Designing a minibinder against FlbT

Let us begin with a glutamate, a charged side chain that sits right beside a greasy patch of valine and leucine. It belongs to a helical face of our target, the flagellar biosynthesis repressor FlbT from Alphaproteobacteria. Our binder is a miniprotein of 81 residues.

Here is the target: MPLKINVKPGEKFVVNGAVMVAGKKGASLVLQNEATILLGKDIMQEEDANTPAKRIYFTILLMYLDQDESDQYRNTFLELVESFLEATTFKEVRMTLLNIVQDVNEKRFYRALKTCKALMNYESEILKIGTPAAVGS

And here is the starting design: NKKKKKKRLKKALEEGAKLFKEMNDEEEKAFEKFIKKNGLSDDDEGKESFEKSDSYINLMEKYAVKFERFLNQLELILKSD

Computed backbone of the complex, before any changes:
Amino acid sequence: MPLKINVKPGEKFVVNGAVMVAGKKGASLVLQNEATILLGKDIMQEEDANTPAKRIYFTILLMYLDQDESDQYRNTFLELVESFLEATTFKEVRMTLLNIVQDVNEKRFYRALKTCKALMNYESEILKIGTPAAVGS
Amino acid sequence: NKKKKKKRLKKALEEGAKLFKEMNDEEEKAFEKFIKKNGLSDDDEGKESFEKSDSYINLMEKYAVKFERFLNQLELILKSD
């Protein structure tokens, strides 16, 4: 199924590992075939992955961008999820983590990234209240 | 032993993800059967109709019980020392 993409002027995006920057008029694209795509708002740099949820997100991002070799990141991913489970008592958060793991197991990395943004939002709200130090490991 | 707890937790996480997949697969199959049987389309109206059906309600109740049991087991592992 064709995928329609609109990119704002100057915005970065990734298609099959190629990093692109939209020109000053932006871009409207239709993908005729499946491709690995990541919009600028979904890109995270390693140095910005400085919280437990962001580290999970970044690890999934590596899997998404390197899908043929994604298994190399699996142990790191599971350890980060396990640490998050130990740090939370909320059933809804634990269900979100299970959903992420299920998507990663099915190699649905883009969907896992979107779900992980919900996890990052939860983490952001907790940090406003003065949550404990980062999850161990 | 922290190593033993980590092994149990990793296995539980795999089981929980499997349960989630099982629920999603059953829901998809039930939806496909529902729209075919009732002459409906795979669209918002068909989905709204399905979500009011006994099939959907029974499926959600089944998995609510399964997930509650799993989350209780997970909590026991997380609190073990």

That glutamate is the target's Glu82. The binder's first helix runs past it toward target Gln102, while the third helix lies against target Glu86, Lys91, Arg94 and Met95. Every structure and binding effect here is computed, not measured. Each mutant is built from, and compared with, the best design so far, which we call the incumbent.

1. K5F with L78Q, applied to this binder, yields a far looser predicted binder. Binder Lys5, in the first helix, only grazes target Glu86, while binder Leu78, in the third, rests on target Leu85 and Glu86. The mutant has no reliable placement, so we cannot say which mutation does the harm. We keep the starting design.

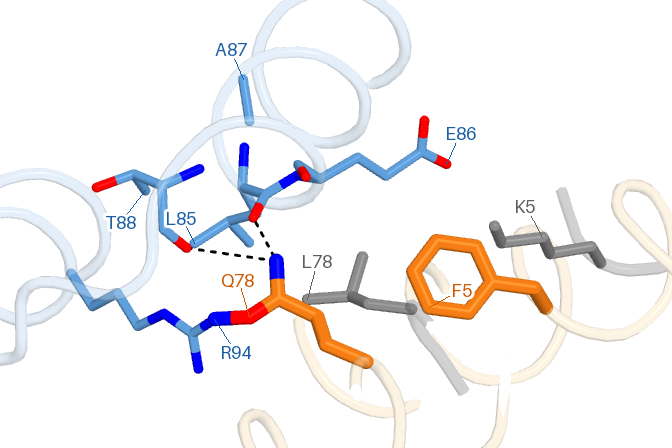
L78Q and K5F, with old side chains in gray, new ones in orange, and target residues including Leu85, Glu86 and Arg94 in blue. Each close-up shows one of several predicted models, with close polar atoms joined by dashes; the text follows the consensus of the predictions, so the two can differ.

2. As for K10W with E68D, this mutant is predicted to bind more tightly. In the first helix, Lys10 hardly reaches the target, whereas tryptophan lies across target Asn75, Leu78 and Glu79 and hydrogen-bonds to Glu82. In the third, Asp68 keeps the salt bridge to target Lys91. Binder Glu14 also gains a bridge to target Arg74. The broad indole ring is a plausible cause, though neither mutation is tested alone. Both go forward.

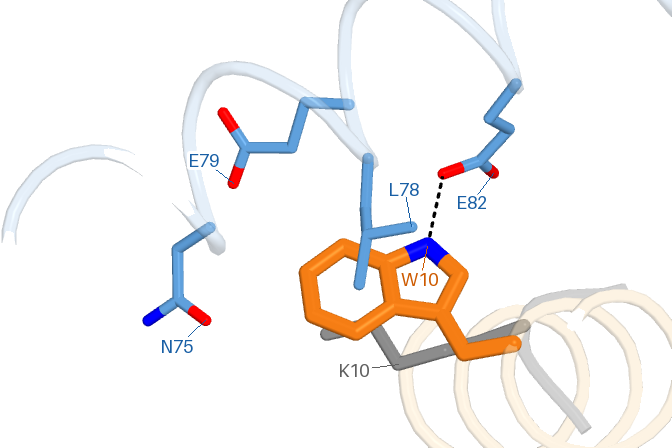
K10W beside target Asn75, Leu78, Glu79 and Glu82.

3. The L78F mutant probably binds much less strongly, according to the prediction. The binder's leucine sits against target Leu85 and Glu86, and with phenylalanine no convincing complex emerges. Both side chains are hydrophobic, and the contacts do not explain the loss. The incumbent stays.

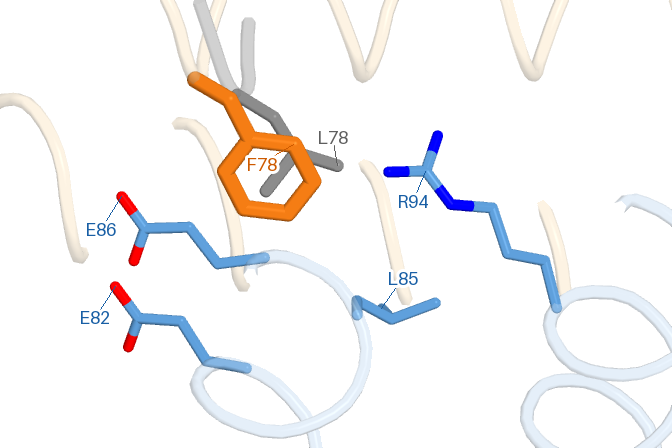
L78F on the binder, facing target Glu82, Leu85, Glu86 and Arg94.

4. Next is L13A, and predicted affinity worsens sharply. Binder Leu13, in the first helix, nestles against target Val81 and Leu85. Alanine meets target Val101 and Gln102 instead. Binder Trp10 loses target Asn75, Glu79 and its hydrogen bond to Glu82, and picks up Arg74, while binder Lys5 and Leu9 find target Glu82 and Leu78, respectively. This suggests that the helix shifts when too little side chain fills the hydrophobic patch. We keep leucine.

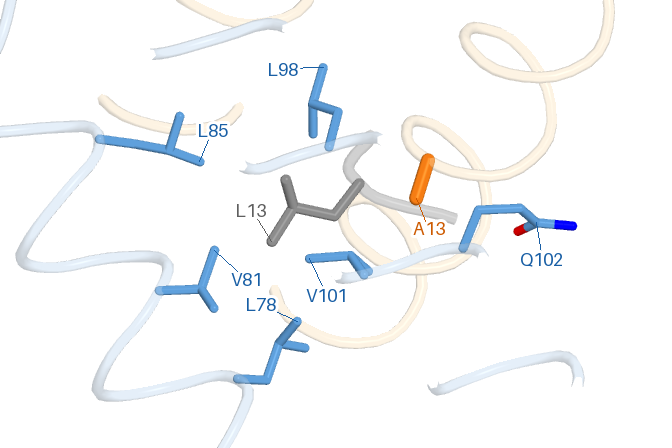
L13A among target Val81, Leu85, Val101 and Gln102.

5. Applying L9F and D68Q yields a much looser binder in the model. In the incumbent, Leu9 of the first helix leans on target Glu82, and binder Asp68 pairs with target Lys91. The mutant cannot be placed with confidence. Added bulk, lost charge or both could be responsible, and neither mutation is kept.

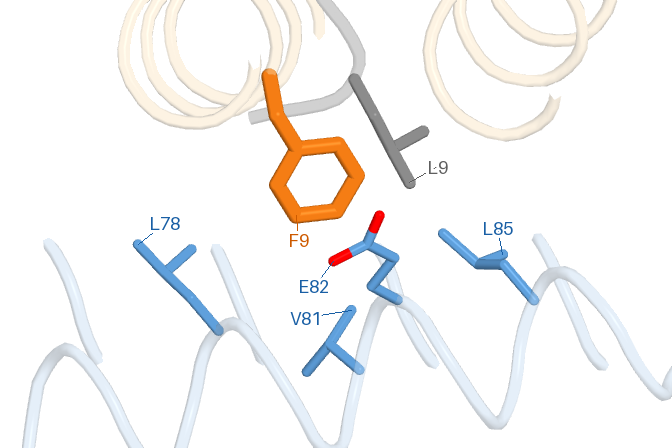
L9F near target Leu78, Val81, Glu82 and Leu85.

6. Turning to L13V with E75W, we expect far looser binding. Binder Leu13 covers target Val81 and Leu85, and Glu75, in the third helix, forms a salt bridge with target Arg94. Valine has less reach and tryptophan has no charge, but without a trustworthy complex we cannot weigh the two. The incumbent stands.

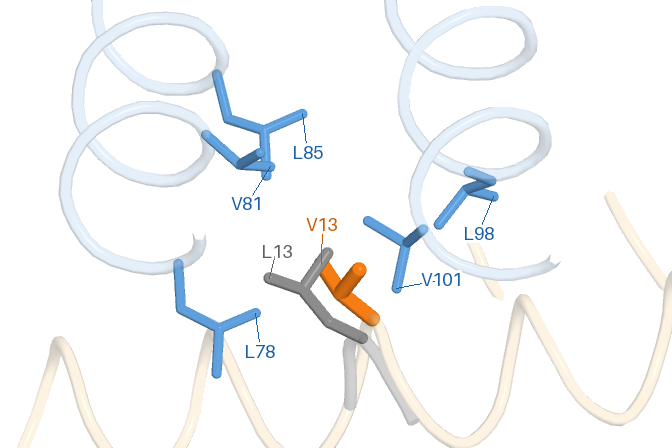
L13V, laid onto the earlier design's pose, with target Val81, Leu85, Leu98 and Val101.

7. The mutant carrying F20M and L78V is predicted to bind more strongly. In the first helix, Phe20 touches target Met95, Leu98, Asn99 and Gln102, and methionine retains Leu98 and Asn99. Binder Val78 keeps target Glu86 but lets go of Leu85. Those contacts do not explain a gain. Flexible methionine or compact valine may settle more easily, but we cannot credit either separately. Both join the incumbent.

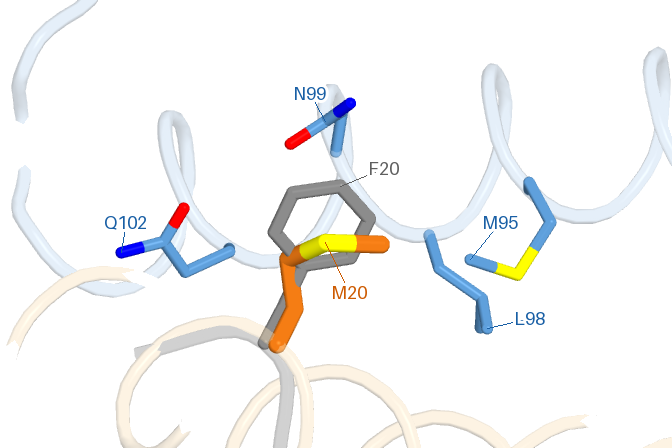
F20M against target Met95, Leu98, Asn99 and Gln102.

8. Now take N24K with F67Y: computed affinity falls steeply. Binder Asn24, in the first helix, just brushes target Gln102 and Arg111, and Phe67, in the third, lies on target Met95 and Leu98. The mutant finds no dependable arrangement. A lysine near arginine could be repelled, and a hydroxyl could be costly to bury against hydrophobic residues. We keep neither.

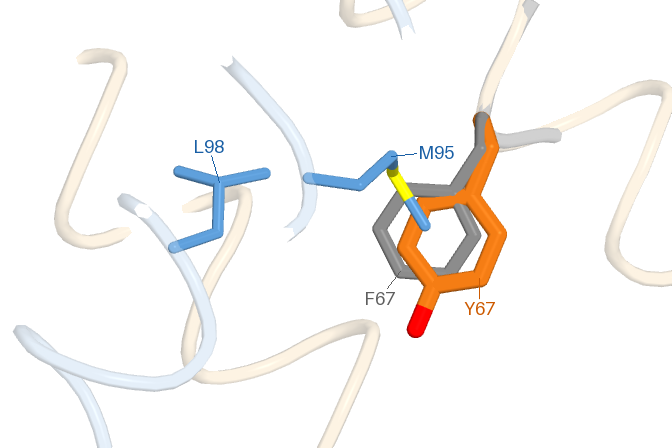
F67Y, laid onto the earlier design's pose, beside target Met95 and Leu98.

9. K21Y and D68Q together yield a far looser predicted binder. In the incumbent, Lys21 of the first helix rests against target Gln102, and binder Asp68 bridges to target Lys91. The mutant's position on the target is uncertain. Both mutants containing D68Q fare badly, which hints that the negative charge matters, but each carries another mutation. The incumbent is unchanged.

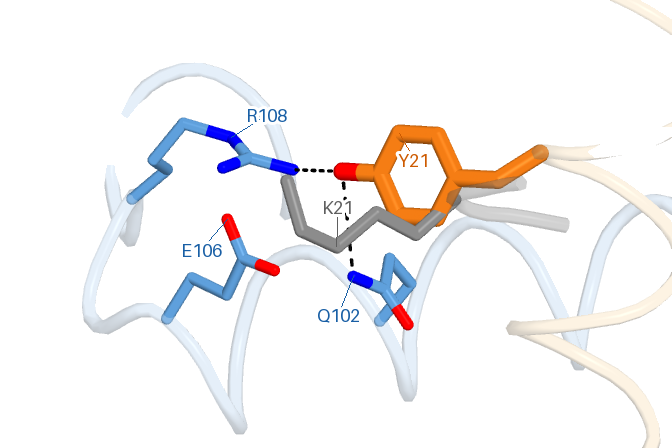
K21Y near target Gln102, Glu106 and Arg108.

10. As for E14Q, it is predicted to bind about as well as the incumbent. Binder Glu14, in the first helix, makes a salt bridge with target Arg74 and a hydrogen bond with Asn105. Glutamine, similar in size but neutral, keeps the hydrogen bond and gives up the bridge. That charge pair therefore seems dispensable. With nothing gained, we retain glutamate.

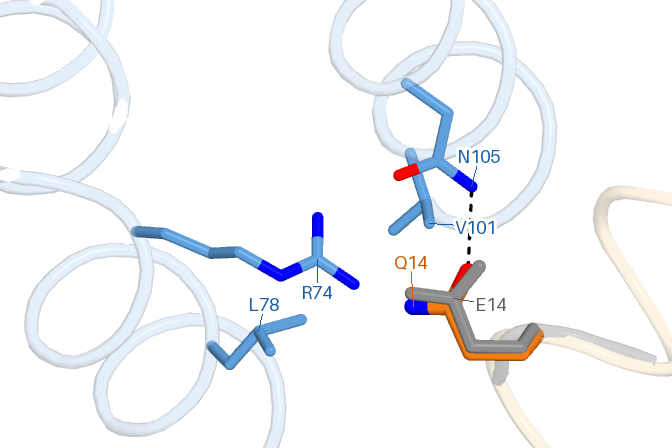
E14Q with target Arg74, Leu78, Val101 and Asn105.

11. The mutant with W10K and A17I probably binds much less strongly, the model tells us. Lysine gives up the tryptophan's packing on target Asn75, Leu78 and Glu79, and only skims Glu82. Further along the first helix, Ile17 adds target Leu98 to alanine's contacts with Val101 and Gln102. Binder Leu71 gains target Arg94, but binder Leu9, Leu13 and Glu14 lose target Glu82, Leu85 and Arg74, respectively. Losing the ring may loosen the helix, or isoleucine may prop it away. Both mutations are dropped.

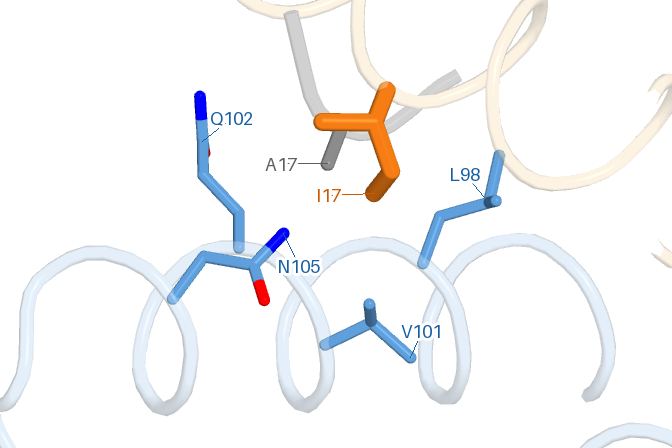
A17I facing target Leu98, Val101, Gln102 and Asn105.

12. Next come W10V and V78Y, and predicted affinity worsens greatly. At binder position 10, valine can supply neither the tryptophan's broad surface nor its hydrogen bond to target Glu82. At position 78, tyrosine puts a large ring where valine meets target Glu86. No credible complex is available to separate these effects, and the incumbent stays.

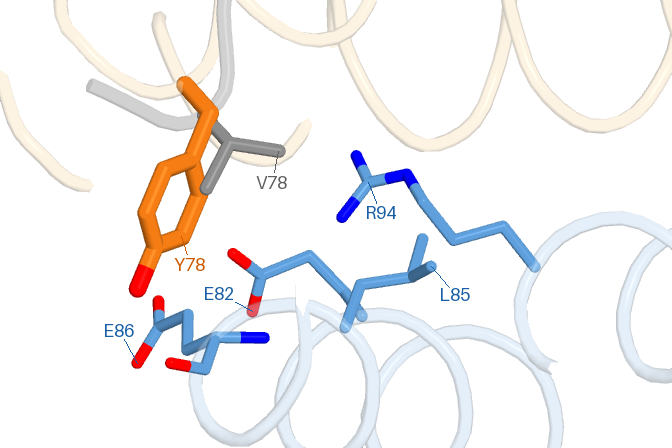
V78Y beside target Glu82, Leu85, Glu86 and Arg94.

13. L13F, applied by itself, yields a far looser binder in the prediction. The binder's leucine fits against target Val81 and Leu85, whereas the phenylalanine mutant has no reliable fit. Recall that alanine also does poorly here. We can infer that this patch selects for size and shape as well as hydrophobicity. Leucine remains.

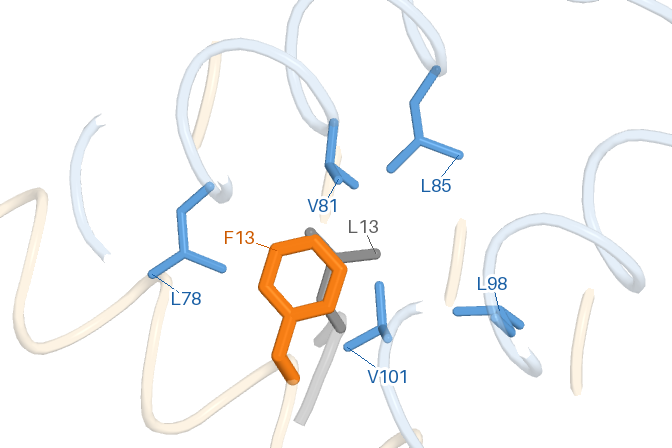
L13F among target Leu78, Val81, Leu85 and Val101.

14. With E14K and S41K, the binder is expected to hold the target much more loosely. Binder Glu14 engages target Arg74 and Asn105, while Ser41 sits in a binder loop with no lasting target contact. We get no secure placement for the mutant. Since neutral glutamine is tolerated at position 14, repulsion between lysine and target Arg74 is a reasonable guess, though the loop mutation may contribute. Neither goes forward.

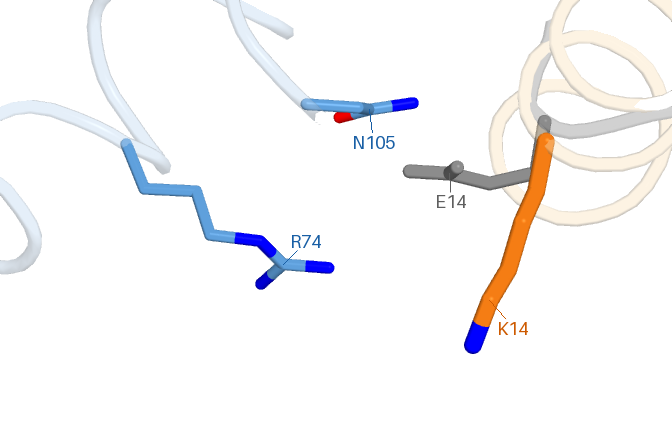
E14K near target Arg74 and Asn105.

15. The L13I mutant is predicted to bind more strongly. Isoleucine keeps the leucine's contacts with target Val81 and Leu85 and adds Glu82 and Val101, although binder Phe67 loses target Leu98. The two side chains are the same size, so branching closer to the backbone appears to suit this patch. Here a single mutation earns the credit, and the mutant becomes the incumbent.

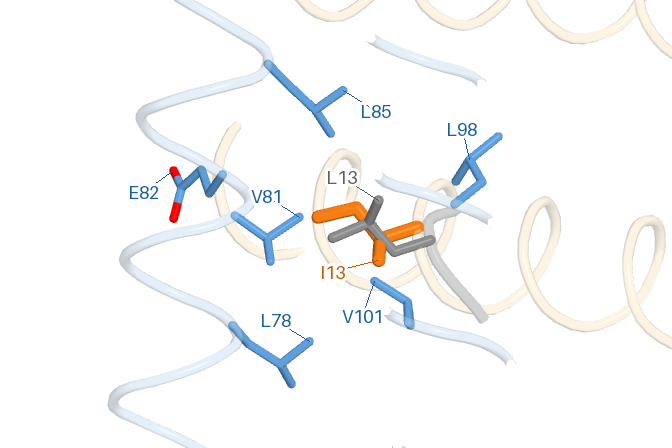
L13I with target Val81, Glu82, Leu85 and Val101.

16. Now consider L71A: modelled affinity drops a long way. Binder Leu71, in the third helix, is tucked against target Lys91, Arg94 and Met95. Alanine keeps only a faint touch on Arg94. Lysine and arginine have nonpolar stems, and leucine probably fills the space between these and the methionine. We keep the leucine.

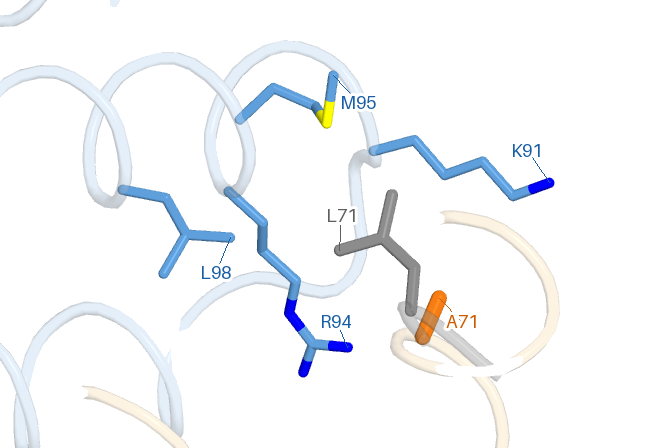
L71A facing target Lys91, Arg94, Met95 and Leu98.

17. Applying L9F with I13V yields a much looser predicted binder. Binder Leu9 lies along target Glu82 and Glu86, and binder Ile13 spans target Val81, Glu82, Leu85 and Val101. The mutant gives no well-defined complex. Phenylalanine may crowd the interface, or valine may underfill it, but neither is tried alone. The incumbent holds.

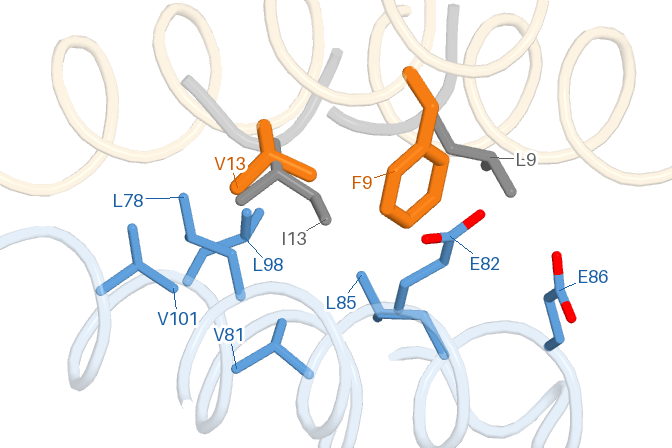
I13V and L9F near target Val81, Glu82, Leu85, Glu86 and Val101.

18. As for K3A with V78F, predicted binding is much like the incumbent's. Position 3, in the first helix, makes no stable target contact either way. Binder Phe78 keeps target Glu86 and adds Leu85, and binder Phe67 regains target Leu98. Meanwhile, binder Lys5 and Leu9 lose target Glu86, and binder Trp10 no longer packs against target Glu82, so gains and losses may cancel. Phenylalanine here is very costly in mutant 3, which suggests that its effect depends on the surrounding sequence. We keep the incumbent.

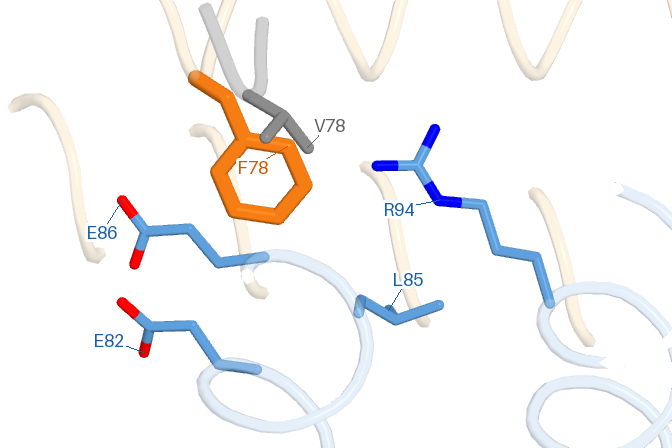
V78F beside target Glu82, Leu85, Glu86 and Arg94.

Our best design, then, is mutant 15. It carries K10W, L13I, F20M, E68D and L78V, has a confidently modelled interface, and is predicted to bind far better than the start.

Here is its sequence: NKKKKKKRLWKAIEEGAKLMKEMNDEEEKAFEKFIKKNGLSDDDEGKESFEKSDSYINLMEKYAVKFDRFLNQLELIVKSD

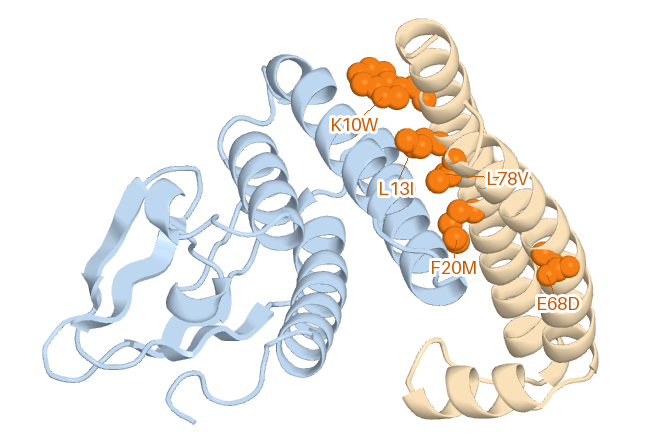
The whole final complex, with the target in pale blue, the binder in pale orange, and side chains that differ from the start as orange spheres.

So what does FlbT want from a binder? On the first helix, the predictions favor designs with tryptophan at position 10, covering target Leu78 and hydrogen-bonding to Glu82, the glutamate we began with. They favor isoleucine at position 13, against target Val81, Leu85 and Val101. Binder Leu9, Ala17 and Met20 extend that nonpolar stripe, though their individual contributions are not isolated. Position 14 accepts glutamate or glutamine, either of which hydrogen-bonds to target Asn105.

On the third helix, the predictions favor leucine at position 71. The best design surrounds it with Phe67 and Phe70, on target Met95 and Leu98, and with acidic side chains at 68 and 75, facing target Lys91 and Arg94. Valine serves at binder position 78, where an aromatic ring is a gamble. The clearest things to avoid are alanine at 13 or 71 and phenylalanine at 13. More tentatively, because the evidence comes from paired mutations, the predictions also argue against removing the ring at 10, adding one at 9, putting a positive charge at 14, or giving up the acids at 68 and 75.